Q: What is the target, and where does the binder meet it?

A: The target is ribonuclease H from an Acidobacteriota bacterium, or possibly one domain of it. The binder, an antibody Fv, sits against a largely helical surface. The structures here are computed, and every shift in binding is a prediction, not a measurement.

Q: The target's sequence is: MMKVIAWIDGAARGNPGPAGYGVYMKKEGEIIEVSGFLGHTTNNVAEYAGLLDALTVAASEGAREVEIISDSELLVKQMLGIYRVKHPNLVPMHAEAKSLVRKFARFSIRHTLRAGNKDADRLANRAVDRGEGRLIERHHQDNVQS

The starting binder is: VH: QVQLKQSDAELVKPGASVKISCKASGYDFISYQMHWVKQKPEQGLDWIGYIYTLINLIKYNEKFKDKVTLTADKSSSTASMHLNSLTSEDSAVYFCKRGPTRDAYWGQGTTLTVSS VL: DILMTQSHKFMSTSVGDRVSITCKASQDISDFLAWYQQKPGRSPKVLIYSATSRQTGVPDRFTGSGSGTDFTLTISNVQSEDLTDYFCQQDEGSTLTFGVGTKLELK

Folding the sequences together gives this model.
Amino acid sequence: MMKVIAWIDGAARGNPGPAGYGVYMKKEGEIIEVSGFLGHTTNNVAEYAGLLDALTVAASEGAREVEIISDSELLVKQMLGIYRVKHPNLVPMHAEAKSLVRKFARFSIRHTLRAGNKDADRLANRAVDRGEGRLIERHHQDNVQS
Amino acid sequence: QVQLKQSDAELVKPGASVKISCKASGYDFISYQMHWVKQKPEQGLDWIGYIYTLINLIKYNEKFKDKVTLTADKSSSTASMHLNSLTSEDSAVYFCKRGPTRDAYWGQGTTLTVSS
Amino acid sequence: DILMTQSHKFMSTSVGDRVSITCKASQDISDFLAWYQQKPGRSPKVLIYSATSRQTGVPDRFTGSGSGTDFTLTISNVQSEDLTDYFCQQDEGSTLTFGVGTKLELK
């Protein structure tokens, strides 16, 4: 069945400060890039916004399997149930993420180092720099002939 | 406590536009989806769409995309639905509803009557 | 869109009885089904979410069952306040859809 892989990242200039998120998603034959400015908030809220939009887009694309890749150890361990979520601002976002996960036949999430998350990081920082709301862009990967 | 307070009933003429509002209190407004639902007598419930303010996502039921515009103002914690080009088919009770269903709260409803 | 069918618009019962209200989805929706109660002039109230999970504050006489395409709301020991309207709703698809409802009436 269709699988998507999504790298997510949040960026904040200050904690709290101007914040945004990025999603770099691979769907077979296509790259989907999502970014959004969040106004003034924390880095952890921005990370969760990235997660939520990645899961939302994956569901809209009809994905049956989703893999999320994040450089936030906290977010990854909270989604795996290893860490409890107690912060009032994160509780509802974590609950919504868990609800969205149930729509997929398979869900996985894993941690990566910052160097392995550069596309999502670029998108998150671009969102902060632009200061504009949600943007979604699509690119086909199969336009190259060899 | 979580409350969704909707604007008062409206009586309008065909061809006009109307804005129905839903003011949220008792929770973090941007962290939950806000859904809108139409109910006509004896015809059940129609889902209109939602706005998810946290990620600036608006989703419409295709049936309503040319009729309805959804907005939200996070400074006032208010979601709004603008209906254009009103006809008698738009006469209904309209509800705002916090999503997801597990965490749902409903507004009290706003009755819209379109009458010549 | 996923069509939700409640085959009985009306059902008659008596206080103290057990009644089952059915809902059928036009395609497999797993357990992405909710049951609502609505009293005249009031907004809907969630009774059951995820097909079988009872919402906080809902009496245990309300039970949800089923998965896939066939779902049932069972009310044991019917009370007078239960004589009202019940809707199913799916949220597996991108568009939420509702059944047209079943009105539970006094026999």

How do the two fit together?

A: Binder residues are marked HC for the heavy chain or LC for the light chain, with numbering sequential along each chain. HC Ser31 and Tyr32, in CDR-H1, rest on target Pro92. In CDR-H2, HC Tyr52 meets target Leu52, HC Leu54 meets target Met93, HC Ile55 lies against target Tyr21, Ala49 and Asp53, and HC Leu57 against target Thr56 and Arg134.

The light chain gathers around target Arg102 and Lys103. LC Asp31 forms a salt bridge with the arginine, and LC Ser50 hydrogen-bonds to it. LC Phe32 lies against both residues, while the backbone of LC Asp91 hydrogen-bonds to the lysine.

Q: Would HC L54D make the antibody bind any differently from the starting design?

A: Yes, it is predicted to bind far more weakly. HC Leu54 makes a nonpolar contact with target Met93. The variant has no reliable modelled placement, so its new contacts are unknown. Aspartate is charged and costly to strip of water, which plausibly makes it a poor neighbour for methionine. The starting design remains the baseline, meaning the best design so far.

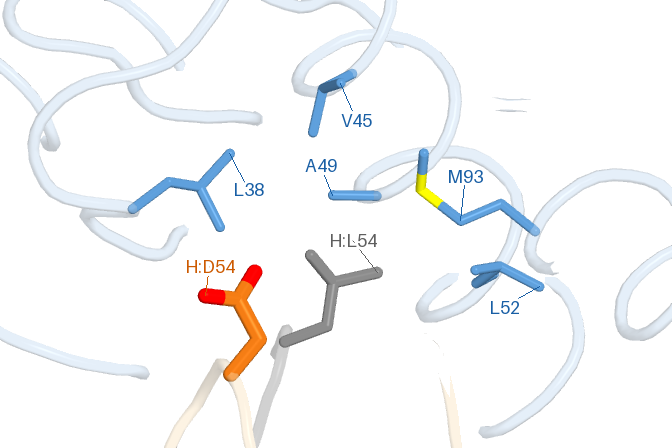
HC L54D is laid onto the earlier design's pose, with the old side chain gray, the new one orange, and target Leu38, Val45, Ala49, Leu52 and Met93 blue. Throughout, dashed lines are the polar contacts of just the one model drawn; the text follows the consensus of the predictions, so the two can differ.

Q: Does HC L54Y/LC S50G help or hurt?

A: It hurts predicted binding badly. In the baseline, HC Leu54 touches target Met93 and LC Ser50, in CDR-L2, hydrogen-bonds to target Arg102. This variant cannot be placed with confidence either. Tyrosine may be too bulky for the leucine's space, and glycine has no hydroxyl to offer the arginine, but the two effects cannot be separated. Neither mutation is kept.

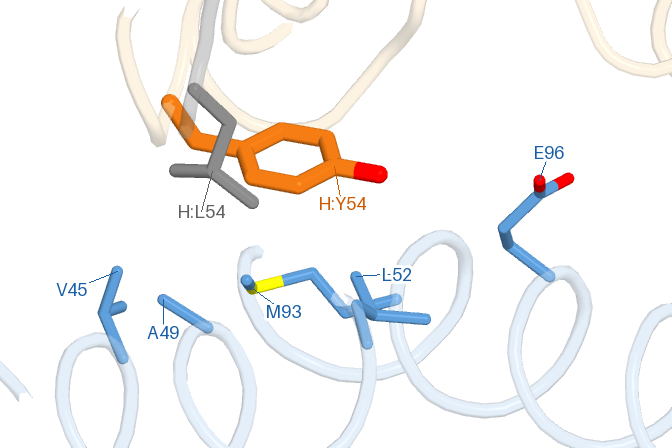
HC L54Y is shown with target Val45, Ala49, Leu52, Met93 and Glu96.

Q: Does the antibody bind the target better with LC E92F?

A: Yes, far better, by prediction. LC Glu92, in CDR-L3, only grazes target Lys103. Phenylalanine settles against that lysine, and its backbone makes a hydrogen bond to it too. Glutamate might look like the natural partner for a positive charge, but it forms no salt bridge here. Lysine also has a long hydrocarbon stem, which probably suits the ring. This variant becomes the baseline.

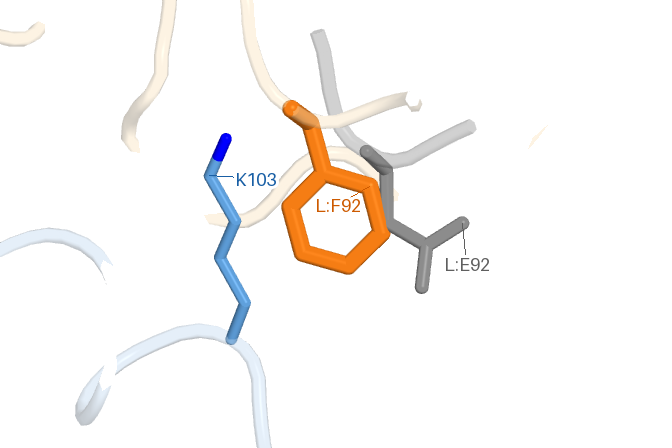
LC E92F is shown beside target Lys103.

Q: Would the LC Q55F variant bind more weakly than the baseline, or more strongly?

A: Probably neither, as the two are predicted to be roughly equal. This CDR-L2 position has no lasting contact with the target as either glutamine or phenylalanine, so the added ring seems to have nothing to work with. LC Gln55 stays.

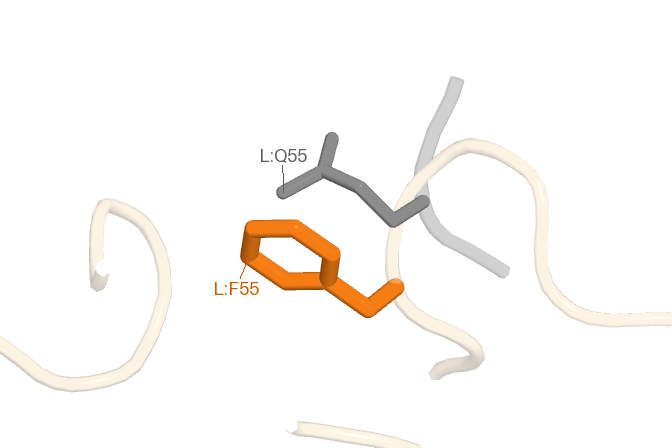
LC Q55F is shown with no target residue near enough to draw.

Q: Does the HC S31F variant hold on to the target more tightly?

A: Seemingly yes, its modelled grip tightens. HC Ser31 rests on target Pro92, whereas phenylalanine reaches target Val45, Asn89 and Met93. The likely benefit is that a larger, nonpolar side chain covers hydrophobic surface beyond serine's reach. The mutation joins LC E92F in the baseline.

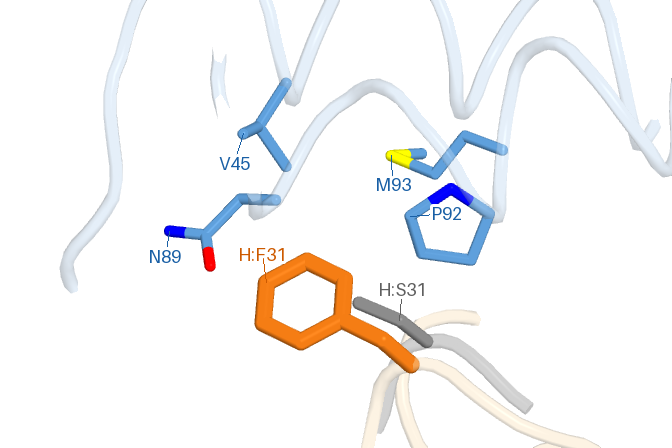
HC S31F is shown with target Val45, Asn89, Pro92 and Met93.

Q: Would LC F32W leave binding any different from the baseline's?

A: Yes, it is expected to be much weaker. LC Phe32, in CDR-L1, lies against target Arg102 and Lys103. Tryptophan keeps both and adds target Ser99, while HC Phe31 picks up target Pro92. However, LC Phe92 loses both its packing and its backbone hydrogen bond with target Lys103. The larger ring may disturb how its neighbour fits around the lysine, costing more than the new contacts return. LC Phe32 stays.

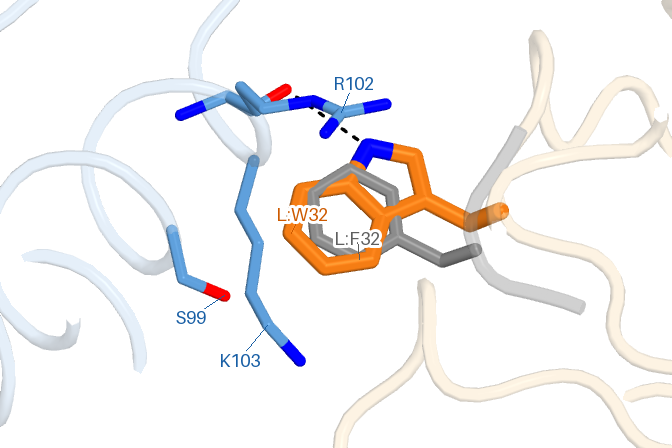
LC F32W is shown with target Ser99, Arg102 and Lys103.

Q: Does HC T53P/LC S30K help or hurt?

A: It helps, according to the prediction. LC Ser30, in CDR-L1, hardly reaches target Arg102, but the longer lysine hydrogen-bonds to that residue's backbone. HC position 53, in CDR-H2, makes no consistent target contact as threonine or proline, though proline could stiffen the loop. Either mutation or both may be responsible, and the gain comes even though LC Phe92 loses its backbone hydrogen bond to target Lys103. Both enter the baseline.

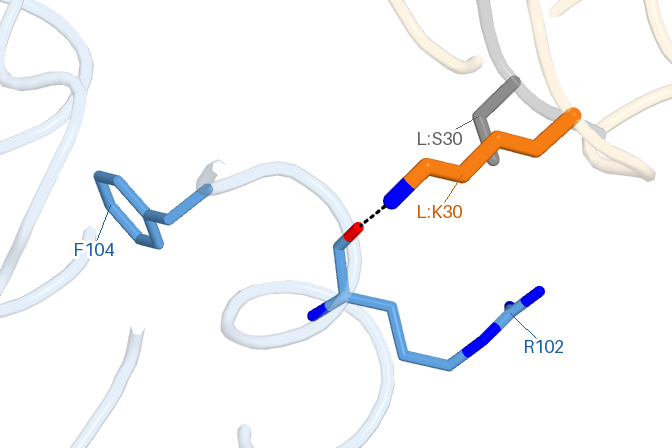
LC S30K is shown with target Arg102 and Phe104.

Q: Does the antibody bind better with HC L57P?

A: No, its computed binding is worse. HC Leu57 spans target Thr56 and Arg134, and proline retains only the arginine. HC Ile55 gains a contact with target Leu52, apparently too little to compensate. Proline's shorter reach may explain the decline, as may its constraint on the CDR-H2 backbone. The baseline keeps leucine.

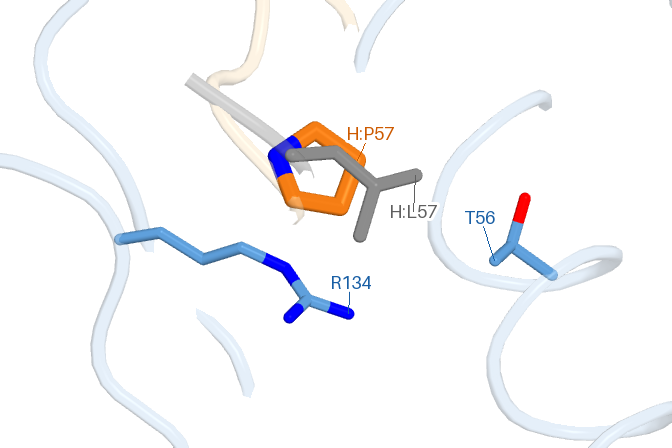
HC L57P is shown with target Thr56 and Arg134.

Q: Is LC T95P bad news for binding?

A: No, the predicted news is neither good nor bad. Neither threonine nor proline at this CDR-L3 position stays in touch with the target. A hydrogen bond appears elsewhere, between HC Lys59 and target Ser60, without evident benefit. The mutation is not carried forward.

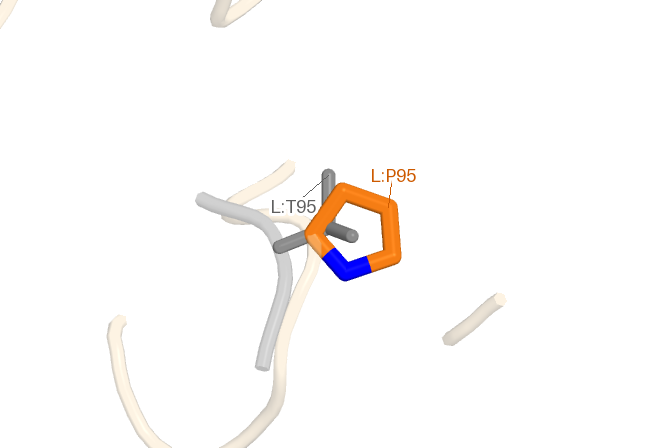
LC T95P is shown with no target residue within drawing range.

Q: Would the HC L54P/LC F32Q variant bind more weakly than the baseline, or more strongly?

A: Far more weakly, the prediction says. In the current baseline, HC Leu54 nestles against target Leu38, Val45 and Met93, whereas proline only skims target Leu38, Ala49, Leu52 and Met93. LC Phe32 lies against target Arg102 and Lys103, whereas glutamine just brushes the arginine. HC Leu57 also loses target Thr56.

New contacts do form: HC Tyr52 meets target Glu96, and HC Asn56 and LC Lys30 hydrogen-bond to the backbones of target Phe37 and Phe104, respectively. These seem unable to replace close packing in both chains, although each mutation's share of the loss is unknown. Both are dropped.

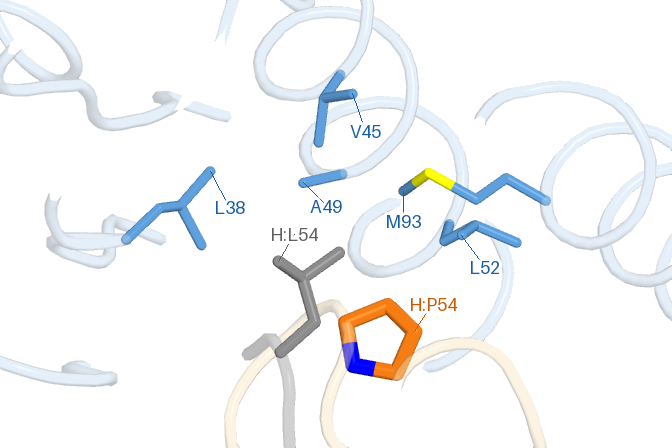
HC L54P is shown with target Leu38, Val45, Ala49, Leu52 and Met93.

Q: Does the LC T52S/G93S variant hold the target more tightly?

A: Seemingly not, as its modelled grip stays similar. LC position 52, in CDR-L2, has no stable target contact before or after. In CDR-L3, LC Gly93 lightly touches target Lys103, and serine makes no lasting contact. The hydrogen bond from HC Lys59 to target Ser60 appears here too, again with no clear advantage. The baseline is unchanged.

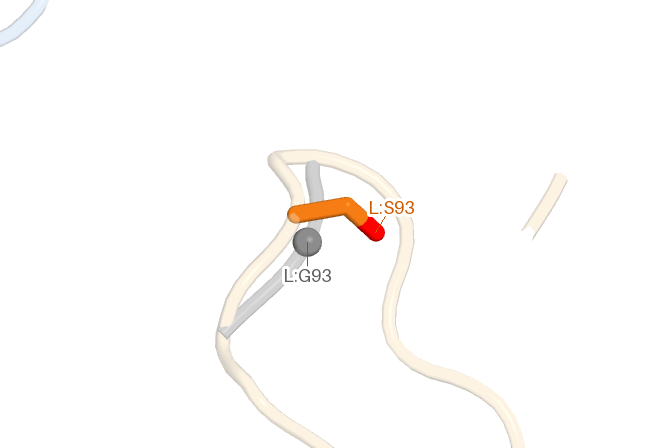
LC G93S is shown with no target residue close enough to include.

Q: Would LC D31Y make the antibody bind any differently?

A: Yes, it is predicted to bind more weakly. LC Asp31, in CDR-L1, forms a salt bridge with target Arg102. Tyrosine still lies against the arginine but has no negative charge, which suggests that charge pairing is worth more here than an aromatic surface. LC Asp31 stays.

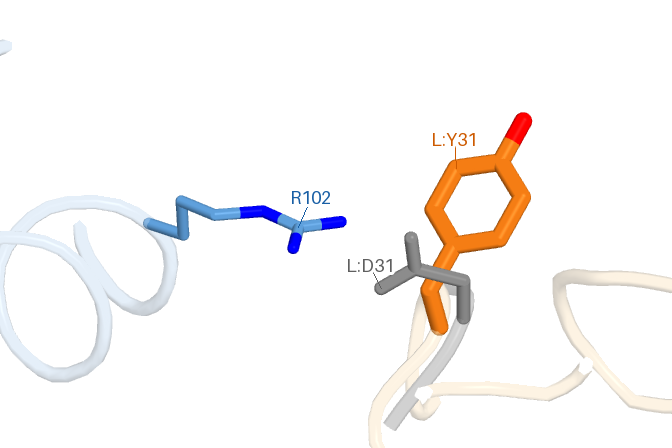
LC D31Y is shown beside target Arg102.

Q: Does HC F31V/LC D91W help or hurt?

A: It hurts computed binding a great deal. HC Phe31 reaches target Val45, Asn89 and Met93, while the smaller valine touches target Pro92 and Met93. HC Leu54 loses target Val45 as well. In CDR-L3, tryptophan preserves LC Asp91's backbone hydrogen bond to target Lys103 and adds contact with target Ser99. Uncovering target Val45 could be costly, and so could putting bulk in place of a negative charge near the lysine. The variant cannot distinguish these, and neither mutation is kept.

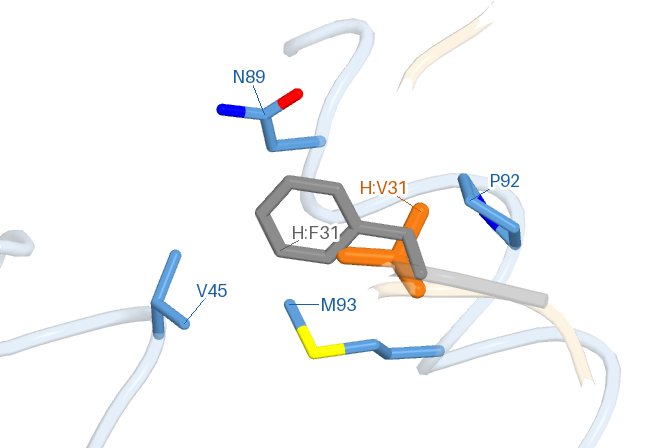
HC F31V is shown with target Val45, Asn89, Pro92 and Met93.

Q: Does the antibody bind better with HC Q33K?

A: No, predicted binding is about the same. HC Gln33, in CDR-H1, hydrogen-bonds to target Glu96 in the baseline, and lysine turns that into a salt bridge. One polar contact replaces another, and the cost of drawing the charges out of water may cancel their extra attraction. Glutamine stays.

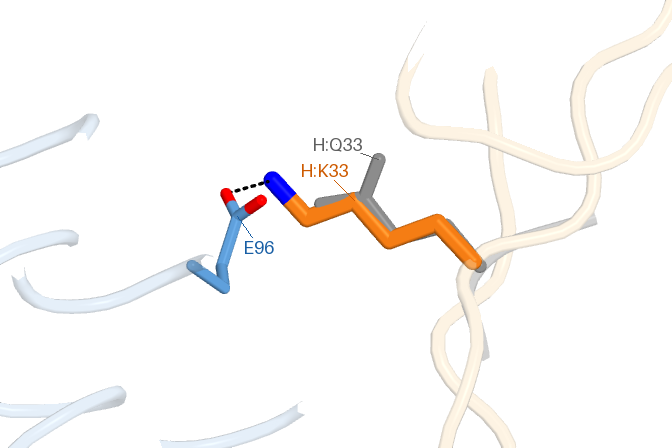
HC Q33K is shown beside target Glu96.

Q: Is LC F92M bad news for binding?

A: No, it is expected to be neither good nor bad. Methionine rests against target Lys103 as phenylalanine does, suggesting that this position needs a sizeable nonpolar side chain but not necessarily a ring. The baseline keeps LC Phe92.

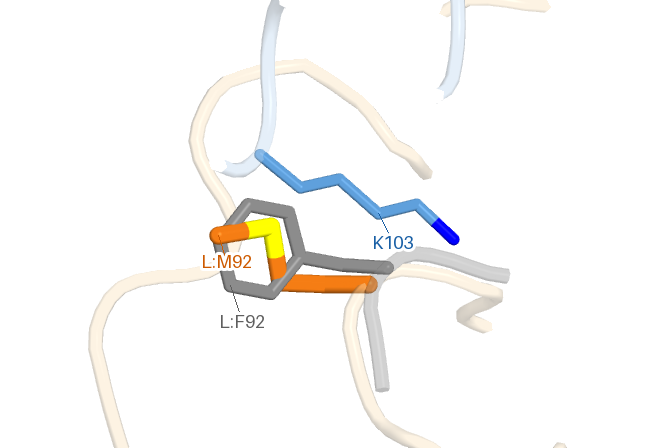
LC F92M is shown beside target Lys103.

Q: Which design comes out best overall?

A: The one carrying HC S31F/T53P and LC S30K/E92F. It is predicted to bind far better than the starting design, and its interface is modelled with confidence, though whether it really binds is unknown.

Its sequence is: VH: QVQLKQSDAELVKPGASVKISCKASGYDFIFYQMHWVKQKPEQGLDWIGYIYPLINLIKYNEKFKDKVTLTADKSSSTASMHLNSLTSEDSAVYFCKRGPTRDAYWGQGTTLTVSS VL: DILMTQSHKFMSTSVGDRVSITCKASQDIKDFLAWYQQKPGRSPKVLIYSATSRQTGVPDRFTGSGSGTDFTLTISNVQSEDLTDYFCQQDFGSTLTFGVGTKLELK

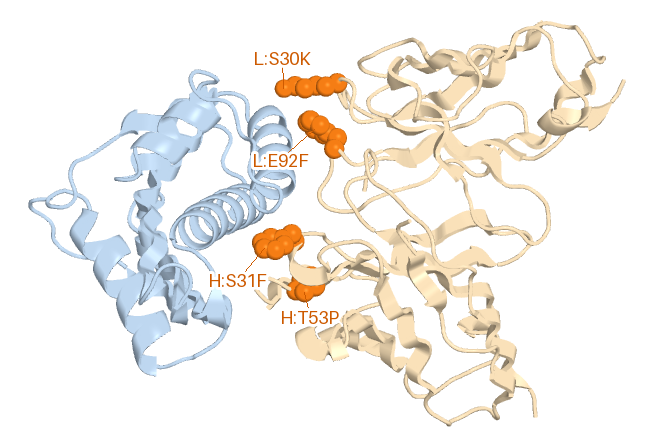
The whole final complex is shown with the target pale blue, the binder pale orange, and the side chains from HC S31F/T53P and LC S30K/E92F as orange spheres.

Q: What does this target want from a binder?

A: The predictions favor nonpolar cover from the heavy chain over target Leu38, Val45 and Met93, supplied by a large ring at HC Phe31 and an aliphatic side chain at HC Leu54. HC Tyr32, Tyr52, Ile55 and Leu57 extend the packing, and either glutamine or lysine at HC position 33 suits target Glu96.

Around target Arg102 and Lys103, they favor a mix of charge and packing: a negative charge at LC Asp31, phenylalanine at LC position 32, and phenylalanine or methionine at LC position 92, with the LC Asp91 backbone bonding to the lysine. LC Lys30, which reaches the target's backbone, is favored together with HC Pro53.

They argue against aspartate at HC position 54, proline at HC position 57, tyrosine at LC position 31 and tryptophan at LC position 32. Other replacements of HC Phe31, HC Leu54 and LC Phe32 also fare poorly, though each comes paired with a second mutation. An added contact alone is a poor guide, since several variants gain one with no rise in predicted binding, and the safer choice is to extend the packing while preserving what already fits.